Designing a minibinder against the TonB C-terminal domain-containing protein from Mucilaginibacter

Target, the TonB C-terminal domain-containing protein: MKKNNYCIKLIMMISFLALNNVPGWCIGYIKNGSQSNLQSDSDVTTGRIYRAIYNTYNNPYYWKKSLKPTFTTLKIDVSKKGSITDIRFSDSADSLFKAEFEQNIKKFRSIADQWVKSKSYKGISLLIPVYYETKYELKPTVGYDDVEFVLKFNKKAFTGNTVLLRPVTIRVLNNGNS

Starting binder, the first template: MSSSINQFTMKVTIPGDGVLIIEVEDKKGEKYRFTLDLKKIKKEEAKPGLMELLEDIHDHMEERARKQ

The structures and every change in binding described here were computed; none was measured.

The first variant carried Q7->S/M10->E/D59->E and is computed to be strongly unfavorable against the starting template. In that template, M10 sat in the binder's first strand, its side chain against target F158 and T162 and its backbone hydrogen-bonded to target G160. Q7, in the loop before the strand, touched target I124, and D59, on the helix, formed a salt bridge with target R166. The model could not place the edited residues reliably, so their new contacts are unknown. One likely factor is that M10->E put a negative charge where a hydrophobic side chain had been, although the three edits were not separated. The template stayed as it was.

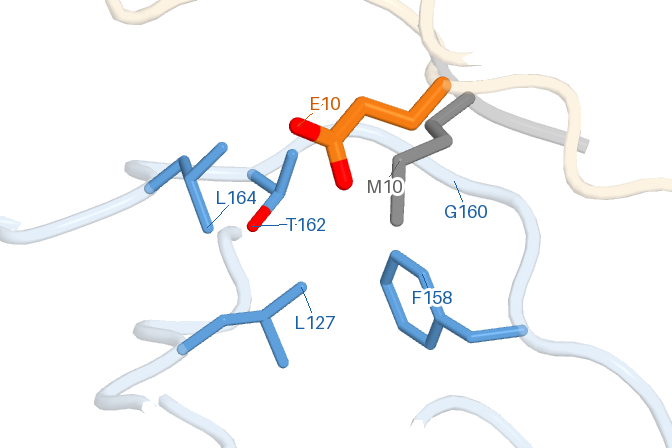
M10->E in the first variant, with the old side chain in gray, the new one in orange and target residues including F158, G160 and T162 in blue. The close-ups each come from a single predicted structure, whose polar contacts are dashed; the text counts only contacts that most of the models share.

The second variant, F34->W/E52->D/H60->T, is predicted to be advantageous. F34 lay in the binder's third strand, while E52 and H60 were on the helix, and none of the three had a lasting contact with the target before or after the change. E52->D kept the negative charge on a shorter side chain, F34->W kept an aromatic ring, and H60->T replaced a ring with a small polar group. The binder shifted slightly, and K11 lost its contact with target T159. The contacts do not explain the gain. All three edits were carried into the new template.

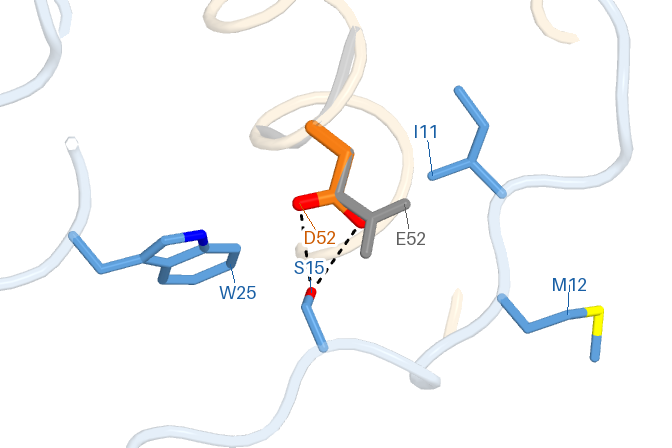
E52->D in the second variant, with the old binder laid onto the new pose and target residues I11, M12, S15 and W25 drawn.

The third variant, L36->V/L38->M/M51->E, is much less likely to bind than the new template, by the model. M51, on the helix, had rested against target F71, Y131 and P167. Its glutamate replacement still touched F71 and Y131 and gained a hydrogen bond to target T169, but lost P167. In the loop, L38->M kept its neighbors, target Y144 and V147, and added a backbone hydrogen bond to Y144. L36->V gave up only a slight contact with V147. A charge set against the aromatic F71 may have cost more than the new hydrogen bonds returned. None of these edits was kept.

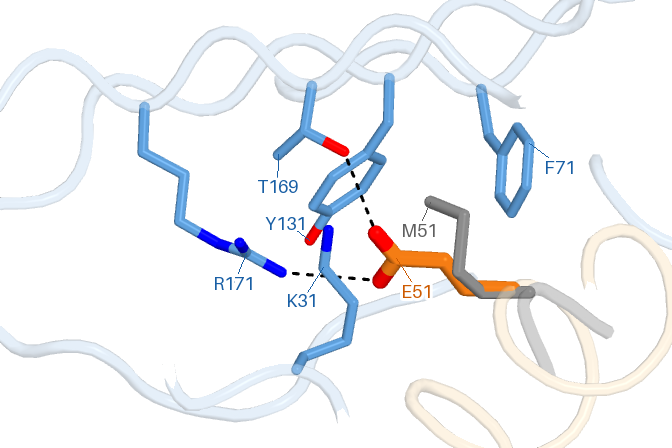
M51->E in the third variant, with the old binder laid onto the new pose and target residues including F71, Y131 and T169 drawn.

The fourth variant, G18->Y/E45->V/D52->V, is predicted to be damaging. G18, in a loop, had made only a slight contact with target E148; as tyrosine it lay against target Y144. On the helix, E45 and D52 had no lasting target contact, and their valines gained only faint ones, with target P140 and I27. Elsewhere, I14 lost target A157. Both helix edits exchanged an acid for a hydrophobic side chain that found little target surface, which may have contributed. The template was unchanged.

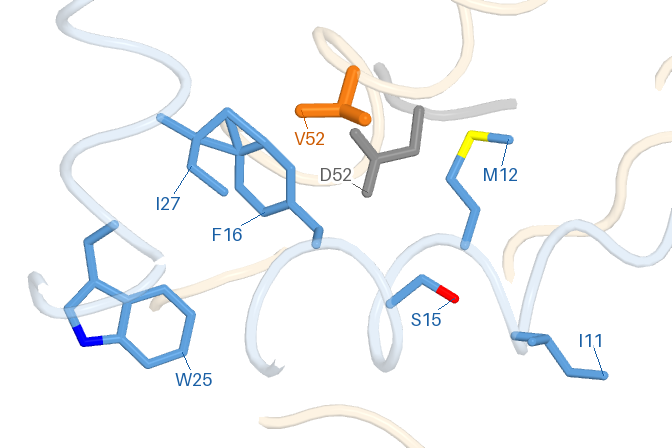
D52->V in the fourth variant, with target residues including M12, W25 and I27 drawn.

The fifth variant, S3->T/L54->I/E55->A, is predicted to be neutral. L54, on the helix, had touched target F71 and P129; isoleucine kept P129 and exchanged F71 for L164. Beside it, E55 had paired its charge with target R166 and rested on P167, and alanine left only faint contacts with both. S3->T, near the start of the chain, brushed target K119. L54->I preserved both size and hydrophobic character, which may be why it was tolerated, and new contacts from K11, K43 and A46 may have offset what E55 lost. With no gain, the template stayed.

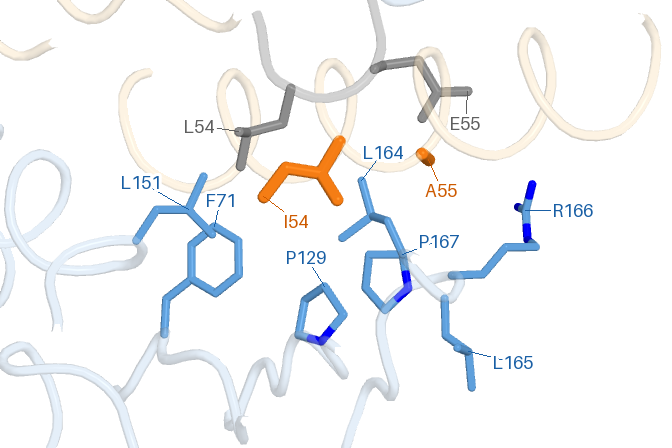
L54->I and E55->A in the fifth variant, with target residues including F71, P129, L164, R166 and P167 drawn.

The sixth variant, T9->Y/V12->M/D56->L, is computed to be unfavorable. T9, in the first strand, had hydrogen-bonded to target N161; tyrosine lost that bond but touched T159, G160 and N161. V12, further along the strand, kept its backbone hydrogen bond to target F158 as methionine, and its contacts with L151 and A157, but its side chain no longer met F158. D56->L, on the helix, had no lasting target contact either way. The loss of a polar bond at T9 is one plausible cause, though the edits cannot be told apart. They were set aside.

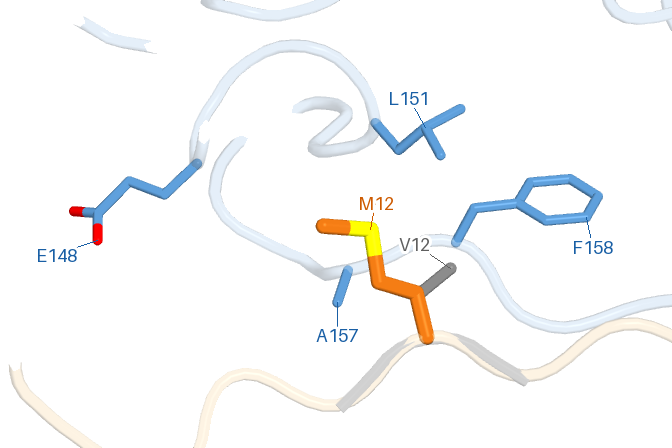
V12->M in the sixth variant, with the old binder laid onto the new pose and target residues E148, L151, A157 and F158 drawn.

The seventh variant, K39->L/E45->D/L50->R, is predicted to be severely deleterious. L50, on the helix, had been surrounded by target F71, V147 and V150. Arginine kept the first two, lost V150 and formed a salt bridge with target D146. K39, in a loop, and E45, on the helix, had no lasting target contact before or after. K47 also lost its contact with F71. The likeliest reason is the positive charge of L50->R in a hydrophobic setting, which the salt bridge did not appear to repay. The template again stood.

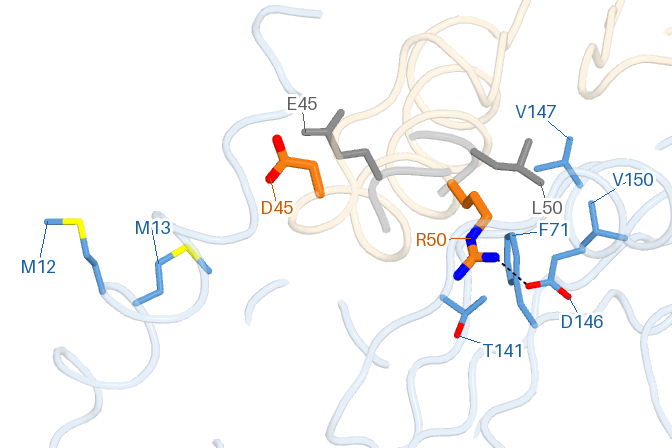
L50->R and E45->D in the seventh variant, with target residues including F71, D146, V147 and V150 drawn.

The eighth variant, K11->G/K31->R/Y32->H, is less likely to bind, by the model. K11, in the first strand, had made slight contacts with target F158 and T159, and glycine kept both. K31 and Y32, in the third strand, had no lasting target contact, and neither did their replacements. The listed contacts therefore do not account for the loss, and no single edit can be blamed. All three were dropped.

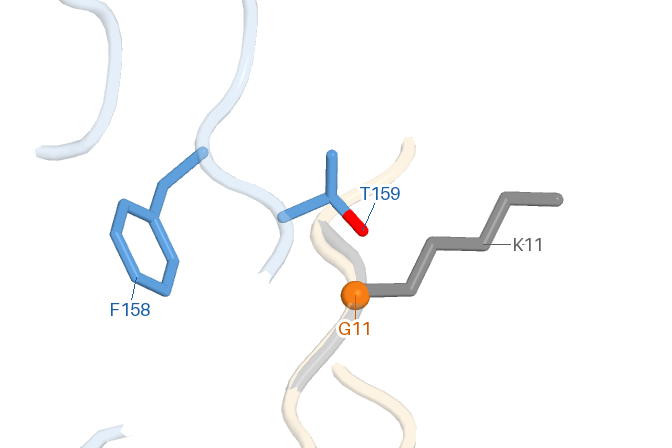
K11->G in the eighth variant, with the old binder laid onto the new pose and target residues F158 and T159 drawn.

The ninth variant, I14->F/E44->R/I57->F, is computed to be highly unfavorable. I14, in the loop after the first strand, had touched target E148, K152 and A157, and phenylalanine touched the same three. I57, on the helix, kept its contact with target L164 as phenylalanine. E44->R, also on the helix, had no lasting target contact. Since the partners did not change, the bulk of the two aromatic rings may be the problem, but that is only an inference. The template was retained.

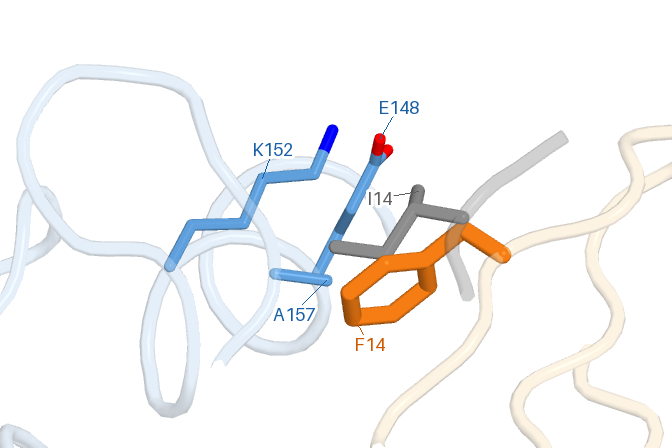
I14->F in the ninth variant, with target residues E148, K152 and A157 drawn.

The tenth variant, N6->Y/E30->T/I41->F, is predicted to be deleterious. N6, in the loop before the first strand, made slight contacts with target T162 and V163, and tyrosine did no more. E30, in the third strand, and I41, in a loop, had no lasting target contact before or after. S3 and K11 even gained contacts, with target Y121 and T159. Nothing in the contacts explains the decline, and the edits were not carried forward.

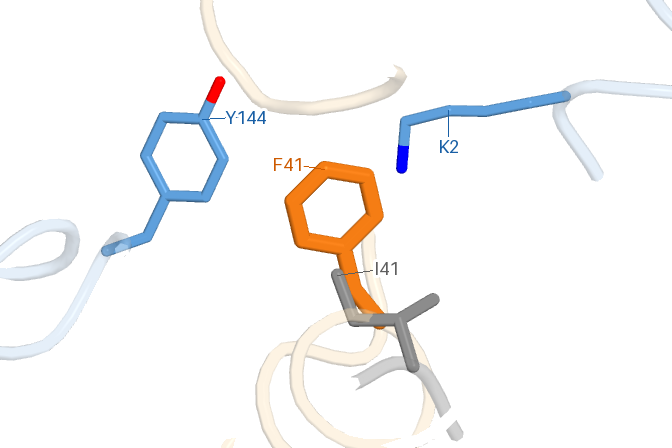
I41->F in the tenth variant, with the old binder laid onto the new pose and target residues K2 and Y144 drawn.

The eleventh variant, E30->R/K47->S/M51->L, is predicted to be beneficial. K47, on the helix, had touched target F71, Y131 and V142 and hydrogen-bonded to Y131. Serine kept F71 and Y131, reached Y144 and hydrogen-bonded to that residue's backbone. M51->L held the same three partners, F71, Y131 and P167. E30->R, in the third strand, reversed a charge away from any lasting target contact. M51->L kept a hydrophobic side chain against F71, which probably suits this surface, but the gain belongs to the three edits together. They joined the earlier three in a new template.

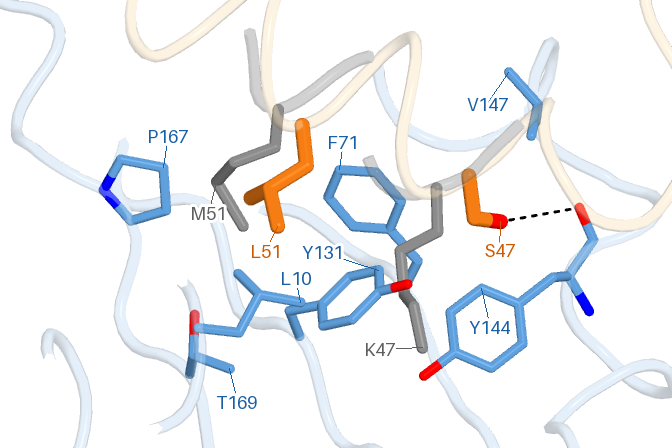
K47->S and M51->L in the eleventh variant, with target residues including F71, Y131, Y144 and P167 drawn.

The twelfth variant, K43->E/S47->A/E55->Q, is predicted to be neutral against this newer template. On the helix, K43 had only brushed target D145; glutamate lay against G143 and Y144 and hydrogen-bonded with Y144. S47->A gave up the hydrogen bond to the Y144 backbone but still touched F71 and Y131. E55->Q reduced a contact with P167 to a faint one, and D59 lost its salt bridge with R166. The new contacts at K43->E may have balanced these losses. The template did not change.

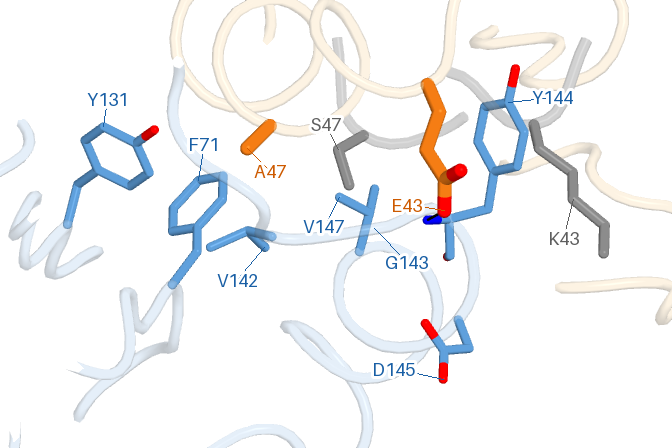
S47->A and K43->E in the twelfth variant, with target residues including F71, Y131, V142 and Y144 drawn.

The thirteenth variant, Q7->A/I14->L/K43->E, is predicted to be tolerated, with no clear gain or loss. Q7->A exchanged a contact with target I124 for faint ones with I124, N161, T162 and V163. I14->L kept K152 but lost E148. K43->E again met G143 and Y144, with a backbone hydrogen bond to Y144. Leucine matches isoleucine in size and hydrophobicity, which may explain why I14 accepted it. The template was kept.

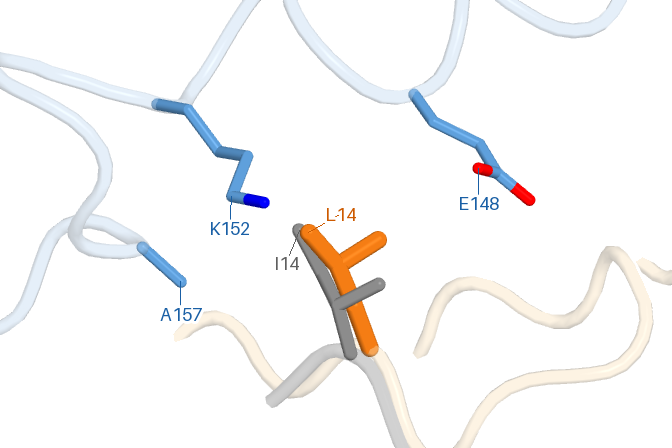
I14->L in the thirteenth variant, with target residues E148, K152 and A157 drawn.

The fourteenth variant, S4->N/N6->E/Q7->A, is also computed to be neutral. All three positions lie in the loop leading into the first strand. S4->N had no lasting target contact, N6->E kept its slight contacts with target T162 and V163, and Q7->A again left only faint ones. Nearby, I5 gained V163. With so little contact at stake, a small effect is unsurprising. None of the edits was adopted.

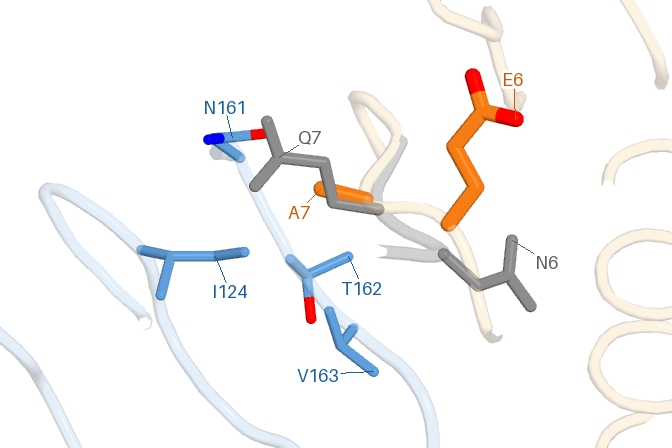
Q7->A and N6->E in the fourteenth variant, with the old binder laid onto the new pose and target residues I124, N161, T162 and V163 drawn.

The fifteenth variant, T9->A/L54->Y/E62->D, is predicted to be damaging. T9->A removed the hydrogen bond to target N161, leaving faint contacts. L54->Y kept F71 and P129 and added L151 and L164, while E62->D, further along the helix, only brushed R166. H58 lost its hydrogen bond to the L164 backbone. The lost polar bonds may have outweighed the added tyrosine contacts, though the edits were not tested apart. The template was left unchanged.

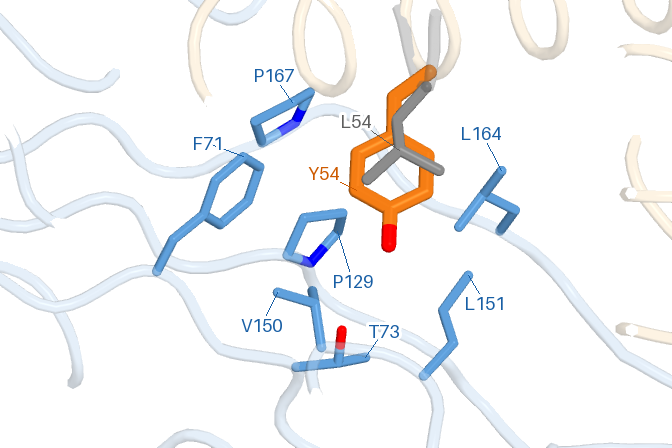
L54->Y in the fifteenth variant, with target residues including F71, P129, L151 and L164 drawn.

The best design by prediction was therefore the eleventh variant, which carries E30->R/F34->W/K47->S/M51->L/E52->D/H60->T and is computed to bind better than the starting binder.

Best design: MSSSINQFTMKVTIPGDGVLIIEVEDKKGRKYRWTLDLKKIKKEEASPGLLDLLEDIHDTMEERARKQ

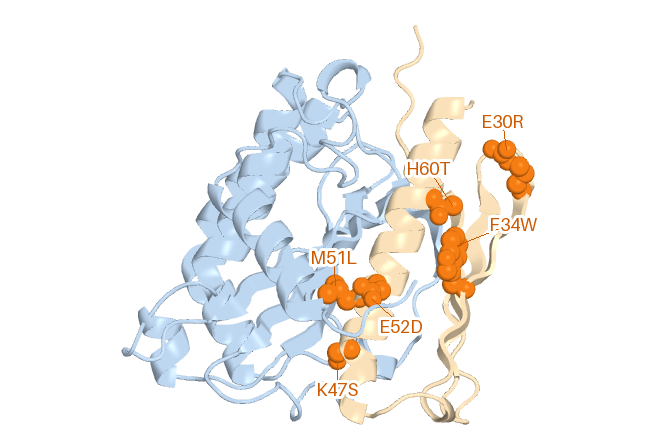
The whole final complex, with the target in pale blue, the binder in pale orange and the side chains that differ from the start as orange spheres.

The predictions favor a binder that meets this target with two surfaces. The first is the strand from F8 to V12, which runs along target F158 to T162 through backbone hydrogen bonds. Within it, a hydrophobic side chain is favored at M10, and threonine at T9, where both variants that lost the bond to N161 fared worse. The second is the helix face formed by S47, L50, L51 and L54 against target F71, Y131, V147 and P129. Hydrophobic side chains are favored at L50, L51 and L54; charges at the first two came with large predicted losses. Leucine or isoleucine is favored at I14, while phenylalanine there, tested alongside I57->F, is best avoided. Q7, K43, S47 and E55 appear more forgiving, since Q7->A, K43->E, S47->A and changes at E55 were neutral in combination. Because edits were always tested in threes, these preferences remain inferences, and the helpful changes at F34, E52, H60 and E30 have no explanation in the contacts.